Interviewer: How does a binder grip a site that mixes hydrophobic side chains with charged ones across a helix, a strand and loops? The target is a putative pterin-4-alpha-carbinolamine dehydratase from Paenibacillus, and the design is a 94-residue minibinder.

The target sequence is: MAAANKLSYDQVAVKLAGLNGWNLRDERTIEKTYECRDFKTAIDFVRRVADVAESLKHHPFIKVDDRRVTMQLSTHDAGGLTDLDFTSAVQYDGVLPVA

The starting binder is: SELRKKIEKLKKDVEKAAKKLGYDVELKAKFKSENKISFSAVNGGKKFESENGYFFKARLPNGIIIAILTDPEKVRVTAVIVKGEEILFPVSYQ

The two are predicted to dock like this:
């Protein structure tokens, strides 16, 4: 397995530019809040995210507040953000309903 | 302040680079507090504003994006102009 390398600020800026709704929470963490239709949909979303996270061996921080799901991504071993954080963000965005 | 000077240099560099790419962009920075900066931009009458003090993005025509990252704690600011994954212009002051 290739070692995860911490992205530079330039690289983080490029990666964030390509996403929708993801923002820096701090220098080491990106965050997005998803607004689901209702609580059951939010829980279904979290379950599907969990499947992706297990597949990637990389788990987000998840907070569920009724129909709102907040996710945070960081790579602790690298001391910041890595490509895996952004790959995860892209895949989680892809979990949303096809509509 | 040192961060203000870096931001002024970054604004000029980004506006100049955007101009060379064919875009008239007016960038502004507002200091909401000592450690909280927001950016805004105007291009072709369209306005862009950041929602937090760490990241700003403006989407210009033809898939061109200006992105700015700010780290007030480390007195650092970074900007890129990109098209997809291609970096057209980078600048960082730290």
């Amino acid at each position: 397995m290739a070692a995860a390398n911490k992205l530079s600020y330039d690289q983080v800026a490029v990666k964030l530019a390509g996403l929708n709704g993801w923002n820096l929470r701090d220098e080491r963490t990106i965050e997005k809040t998803y607004e689901c239709r209702d609580f059951k949909t939010a829980i279904d979303f979290v379950r599907r995210v969990a499947d992706v996270a297990e597949s990637l061996k990389h788990h987000p921080f998840i907070k569920v507040d009724d129909r709102r799901v907040t996710m945070q991504l960081s790579t602790h071993d690298a001391g910041g953000l890595t490509d895996l954080d952004f790959t995860s963000a892209v895949q989680y965005d892809g979990v949303l309903p096809v509509a | 302040s040192e961060l203000r000077k870096k931001i002024e240099k970054l604004k000029k560099d980004v506006e100049k680079a955007a101009k060379k790419l064919g875009y008239d962009v007016e960038l502004k920075a507002k200091f909401k507090s000592e450690n909280k900066i927001s950016f805004s931009a105007v291009n072709g009458g369209k306005k862009f504003e950041s929602e937090n003090g760490y990241f700003f993005k403006a989407r210009l025509p033809n898939g061109i994006i200006i992105a700015i990252l700010t780290d007030p704690e480390k007195v650092r600011v970074t900007a890129v102009i990109v098209k997809g994954e291609e970096i057209l212009f980078p600048v960082s002051y730290q």

Designer: It has to bury greasy surface without stranding polar groups. The site runs from target Tyr9 to Glu27, and the binder faces it with residues numbered 50 and above. All structures and binding outcomes here are computed rather than measured.

Interviewer: Take V80L with P90A. Binder Val80 sits on a strand against target Ala13 and Val14, while Pro90, on the next strand, has no steady contact.

Designer: Computed binding goes down, so the starting design stays. The candidate has no reliable bound position, leaving no contacts to explain the drop.

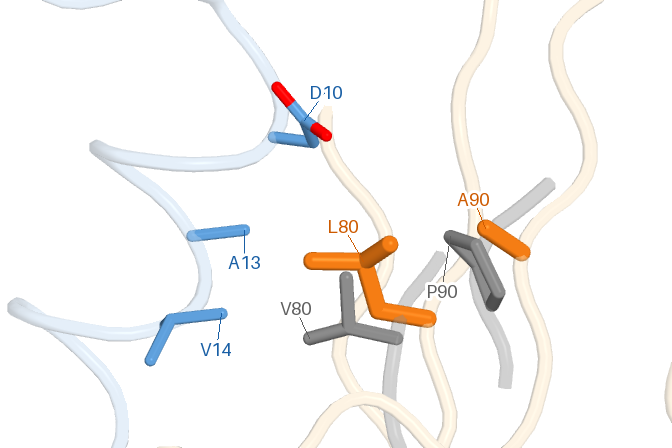
V80L and P90A near target Asp10, Ala13 and Val14, with old side chains gray, new ones orange and target residues blue. Here and below, any dashes link polar atoms that lie close in one sampled model; the text goes by what most predictions agree on, which may be fewer bonds.

Interviewer: What about F55I and K74R? The binder's strand residue Phe55 rests on target Leu16, and its loop residue Lys74 has no regular partner.

Designer: This pair lowers computed binding too, and its placement is uncertain. Isoleucine may lack the ring's reach, but the swaps cannot be separated.

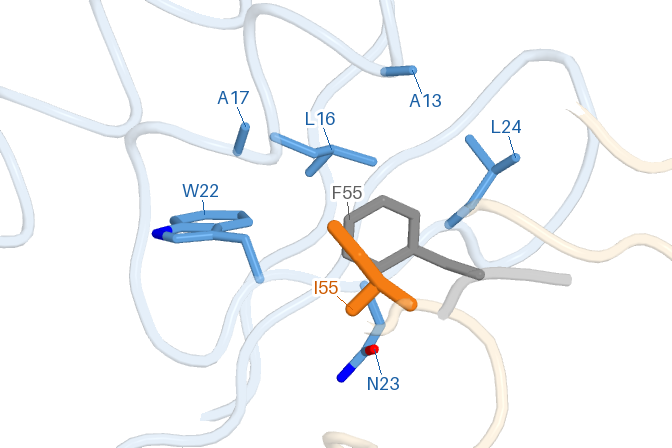
F55I beside target Leu16, Trp22 and Leu24.

Interviewer: And K57E with V80I? Binder Lys57, on a strand, touches target Ala17 and hydrogen-bonds to the Leu19 backbone, while Val80 meets the target helix.

Designer: Computed binding falls sharply, and neither swap is kept. No dependable complex emerges, though glutamate could not donate lysine's hydrogen bond.

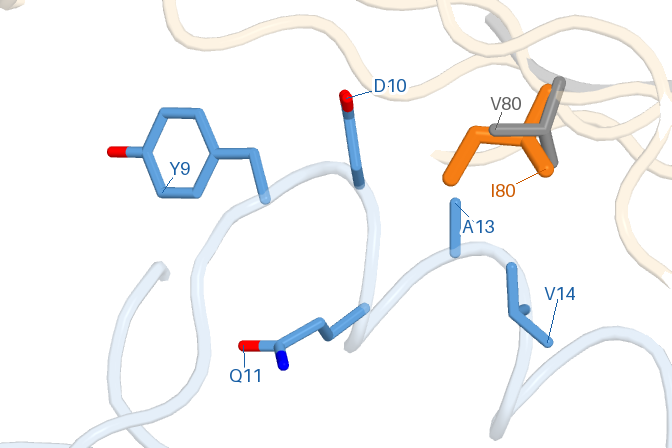
V80I, laid onto the earlier design's pose, near target Asp10, Ala13 and Val14.

Interviewer: Consider E51K and D71Y. Binder Glu51 is in a loop without steady contact. Asp71, on a strand, touches and hydrogen-bonds to target Tyr9, close to Glu27.

Designer: Computed binding goes up, making this the best design so far. Tyr71 lies against target Tyr9, Leu24 and Glu27, and binder Lys74 now reaches Glu27, while Lys51 finds no partner. Trading a repelling charge for a broad ring probably helps, although E51K may contribute.

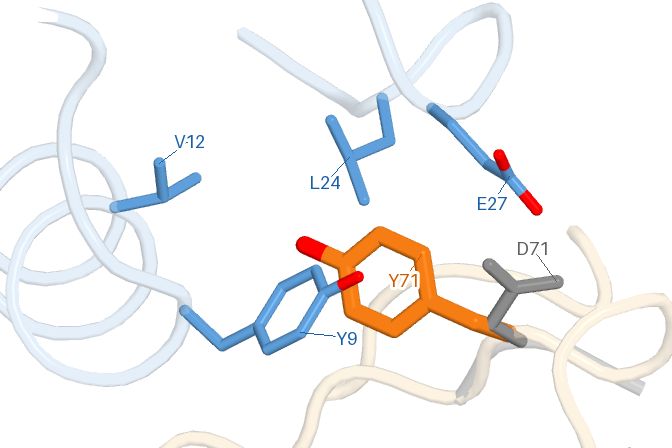
D71Y among target Tyr9, Val12, Leu24 and Glu27.

Interviewer: On that background, what do Y54R and I65V do? Binder Tyr54, in a loop, touches target Leu24 and Asp26, and Ile65, on a strand, touches Ala17.

Designer: They raise computed binding, and both carry forward. Arg54 keeps those neighbours, adds target Arg25 and hydrogen-bonds to its backbone. Val65 still meets Ala17. The new bond and a positive charge near Asp26 are plausible reasons.

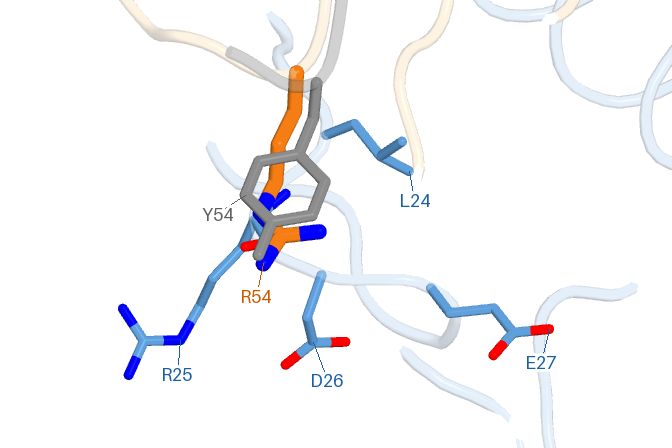
Y54R alongside target Leu24, Arg25 and Asp26.

Interviewer: How about S50G with Y71N? Binder Ser50 is a strand residue without steady contact, and Tyr71 covers target Tyr9, Leu24 and Glu27.

Designer: There is a large drop in computed binding. Asn71 touches Tyr9 and hydrogen-bonds to Glu27 but loses Leu24, and binder Lys74 leaves Glu27. The ring's coverage may be missed, while Gly50, still without a partner, could loosen its strand.

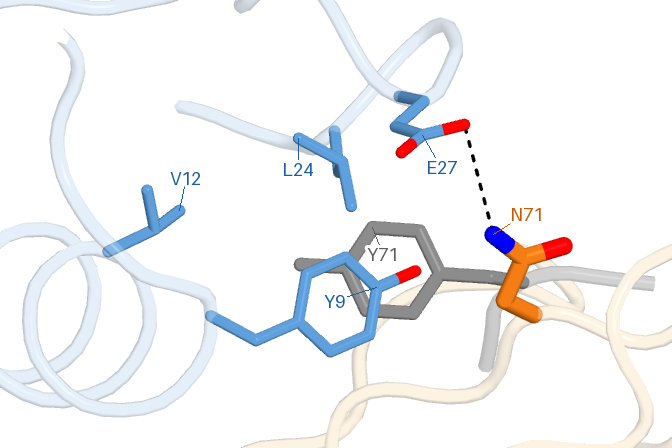
Y71N near target Tyr9, Leu24 and Glu27.

Interviewer: Suppose Y71N comes with F55Y instead, changing the binder ring that rests on target Leu16.

Designer: Again computed binding goes far down. Tyr55 keeps Leu16 and hydrogen-bonds to the target backbone at Leu16 and Ala17, and Asn71 bonds to Tyr9 and Glu27. However, binder Arg54 and Lys57 each lose a backbone bond. Y71N, shared by both candidates, is the natural suspect.

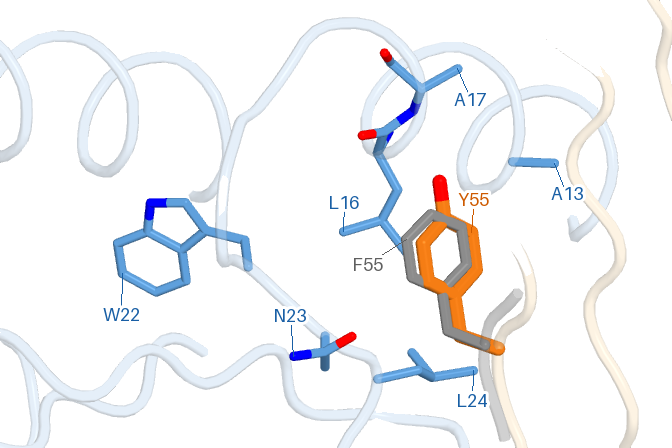
F55Y beside target Ala13, Leu16 and Ala17.

Interviewer: And F55Y with T78R? Binder Thr78 lies on a strand against target Tyr9 and Asp10.

Designer: Computed binding drops steeply, leaving the best design so far unchanged. Tyr55 makes the same backbone bonds, while Arg78 retains Tyr9 but loses Asp10. Arginine may be too bulky here, despite the nearby acid.

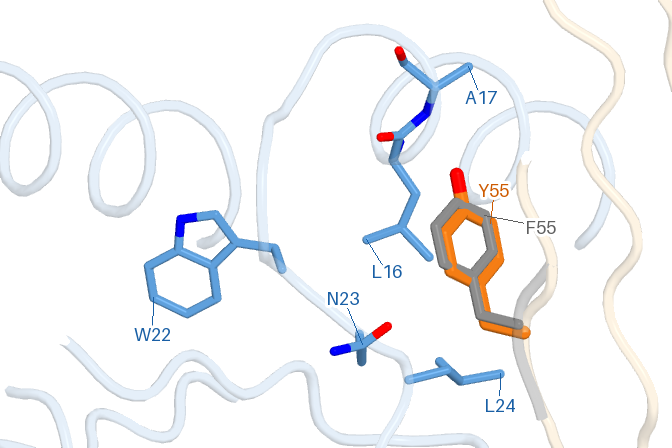
F55Y with target Leu16, Ala17 and Asn23.

Interviewer: What happens with K57G and V80A? At this stage binder Lys57 bonds to the backbone of target Ala17 and Leu19, and Val80 touches Asp10 and Ala13.

Designer: Computed binding goes down a long way. Neither small residue holds a contact, and binder Thr78 loses its packing, though it gains a bond to Asp10. Binder Arg59 picks up the Ala17 backbone, apparently without making up the loss.

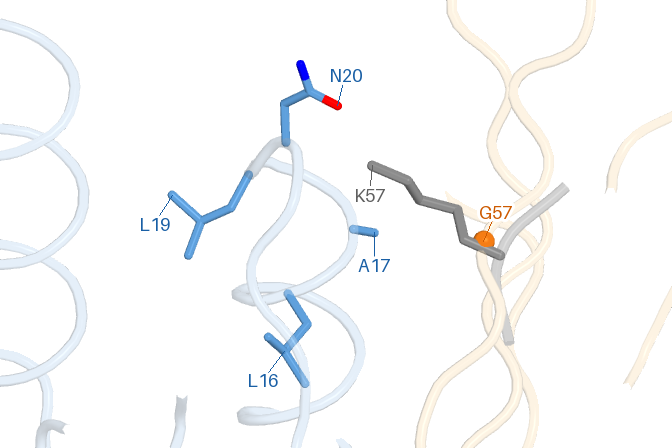
K57G near target Ala17, Leu19 and Asn20.

Interviewer: Now take F55Y, P61K and P90S, all on binder strands. Phe55 meets target Leu16, Pro61 has no steady partner, and Pro90 only grazes Asp10.

Designer: Up goes computed binding, and all three are kept. Tyr55 bonds to the Leu16 and Ala17 backbone and touches target Asn23, Ser90 hydrogen-bonds to Asp10, and Lys61 stays free. The added bonds may help, as may removing prolines, which disrupt strand pairing. The earlier losses with Tyr55 therefore probably reflect its companion swaps.

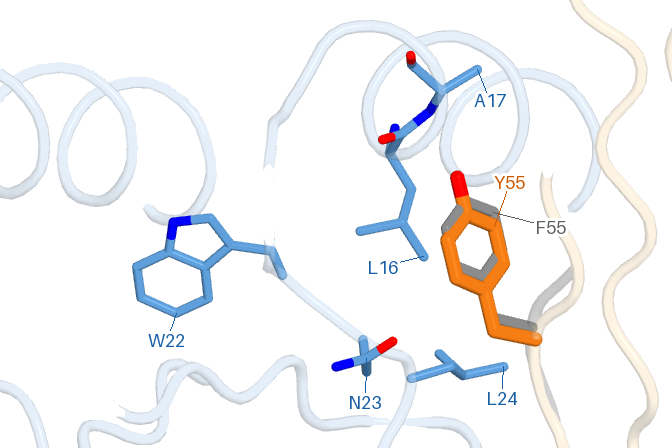
F55Y facing target Leu16, Ala17, Trp22 and Asn23.

Interviewer: From there, what of R54F and K57V? Binder Arg54 spans target Leu24 to Asp26, and Lys57 bonds to the Ala17 and Leu19 backbone.

Designer: Computed binding declines. Phe54 keeps Leu24 and Arg25 but gives up Asp26 and the backbone bond. Val57 loses touch, with binder Arg59 taking over lysine's bonds. Both positions seem to prefer long, positive hydrogen-bond donors.

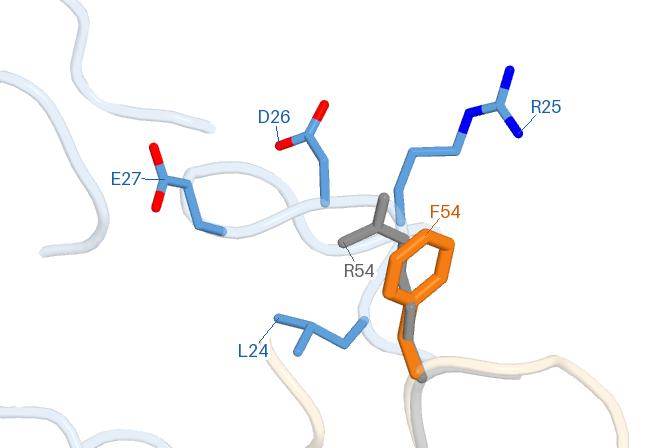
R54F alongside target Leu24, Arg25 and Asp26.

Interviewer: And K57F with L69F? Binder Lys57 has those backbone bonds, and Leu69, on a strand, nestles against target Val12, Ala13 and Leu24.

Designer: That sends computed binding far down, with no trustworthy pose to inspect. One ring might crowd leucine's niche, and the other cannot supply lysine's bonds.

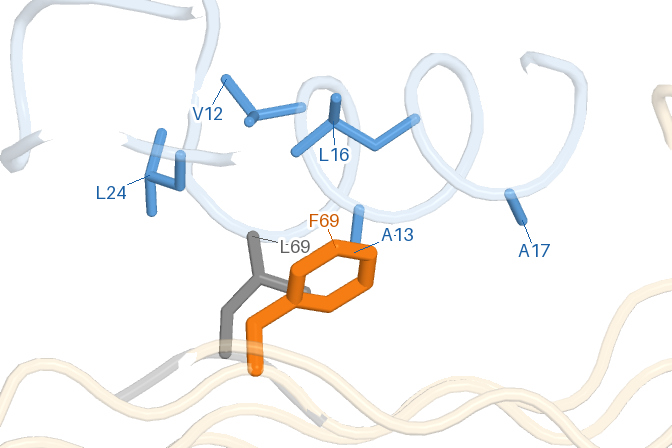
L69F among target Val12, Ala13 and Leu24.

Interviewer: How do R54E and Y55N fare? Binder Arg54 reaches target Leu24 through Asp26, while Tyr55 engages Leu16, Ala17 and Asn23.

Designer: Computed binding falls heavily. Both new residues contact only Asn23, with Asn55 bonding through its own backbone. Target Asp26 probably repels glutamate, and asparagine looks too short to replace tyrosine.

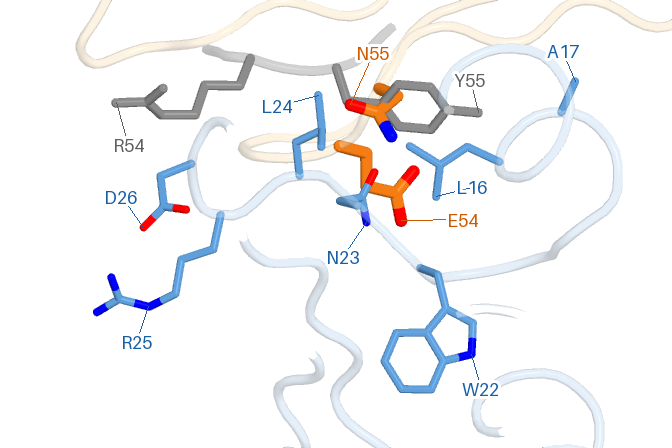
Y55N and R54E near target Leu16, Asn23 and Asp26.

Interviewer: What about Y55F with T78W? That removes the binder hydroxyl bonded to the target backbone and replaces a threonine now just brushing target Tyr9, Asp10 and Ala13.

Designer: The loss in computed binding is large. Phe55 keeps only Leu16, Trp78 touches Tyr9, and binder Arg76 loses Tyr9. Missing hydrogen bonds, crowding by tryptophan or both could be responsible.

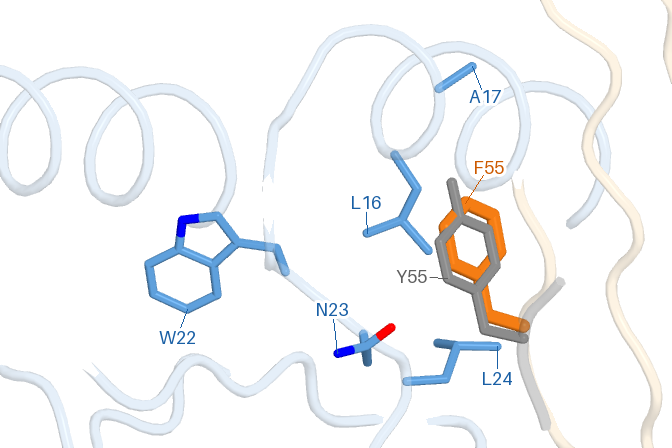
Y55F beside target Leu16, Ala17 and Asn23.

Interviewer: And Y55H with K57M? Between them, binder Tyr55 and Lys57 bond to the backbone of target Leu16, Ala17 and Leu19.

Designer: Computed binding goes down. His55 touches Leu16 and bonds to Asn23, and Met57 rests on Ala17, but neither keeps those backbone bonds. Binder Arg59 bonds to target Ala17, Leu19 and Asn20, seemingly an incomplete substitute.

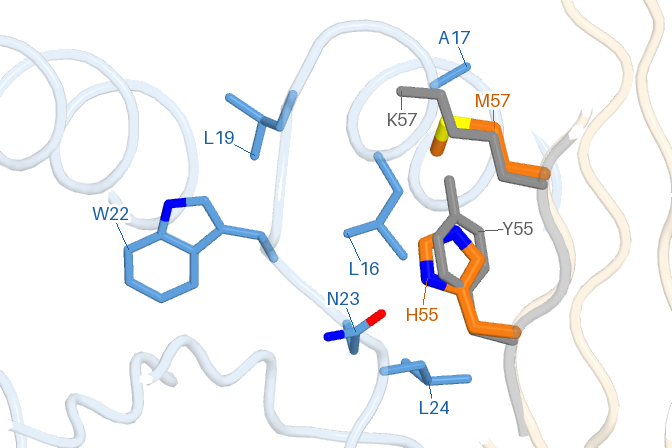
Y55H and K57M near target Leu16, Ala17, Leu19 and Asn23.

Interviewer: Consider K57W and R76I. Binder Lys57 holds the target backbone, and Arg76, on a strand, leans on target Tyr9.

Designer: Computed binding drops markedly, so neither is kept. Ile76 still meets Tyr9, but Trp57 has no steady contact. Losing lysine's bonds may outweigh the packing gained by binder Thr78 and Gln94.

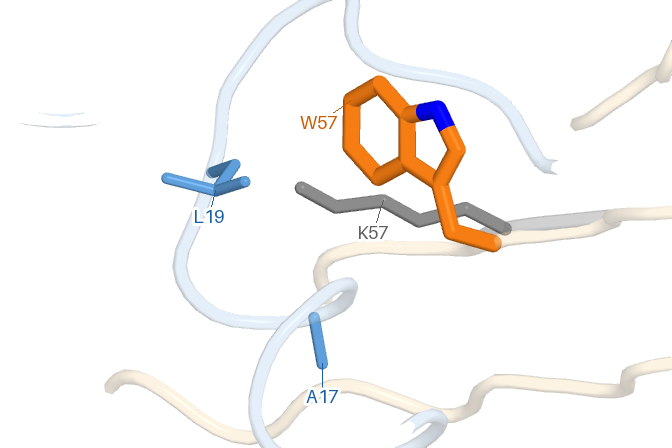
K57W near target Ala17 and Leu19.

Interviewer: Which design comes out best overall?

Designer: The one carrying E51K, Y54R, F55Y, P61K, I65V, D71Y and P90S. Its computed binding is far above the start, and its predicted interface is confident.

Its sequence is: SELRKKIEKLKKDVEKAAKKLGYDVELKAKFKSENKISFSAVNGGKKFESKNGRYFKARLKNGIVIAILTYPEKVRVTAVIVKGEEILFSVSYQ

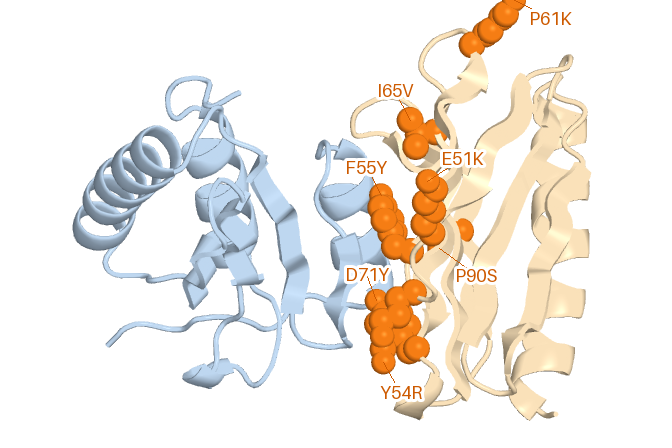
The final complex, with the target pale blue, the binder pale orange and side chains that differ from the start as orange spheres.

Interviewer: So what does this target want from a binder?

Designer: The predictions favor side chains that hydrogen-bond to its exposed backbone: Arg54 to target Arg25, Tyr55 to Leu16 and Ala17, and Lys57 to Ala17 and Leu19. They also favor hydrophobic cover, with binder Leu69 on target Val12, Ala13 and Leu24, and Tyr71 across Tyr9 and Leu24. Around these, binder Arg76, Val80 and Ile87 touch the target helix, Lys74 forms a salt bridge with Glu27, and Ser90 bonds to Asp10.

They argue against acids at binder positions 54, 57 and 71, small polar residues at 55 and 71, bulk at 69 and 78, and replacing Lys57 or Val80. Since every candidate combines swaps, each single-position preference remains an inference.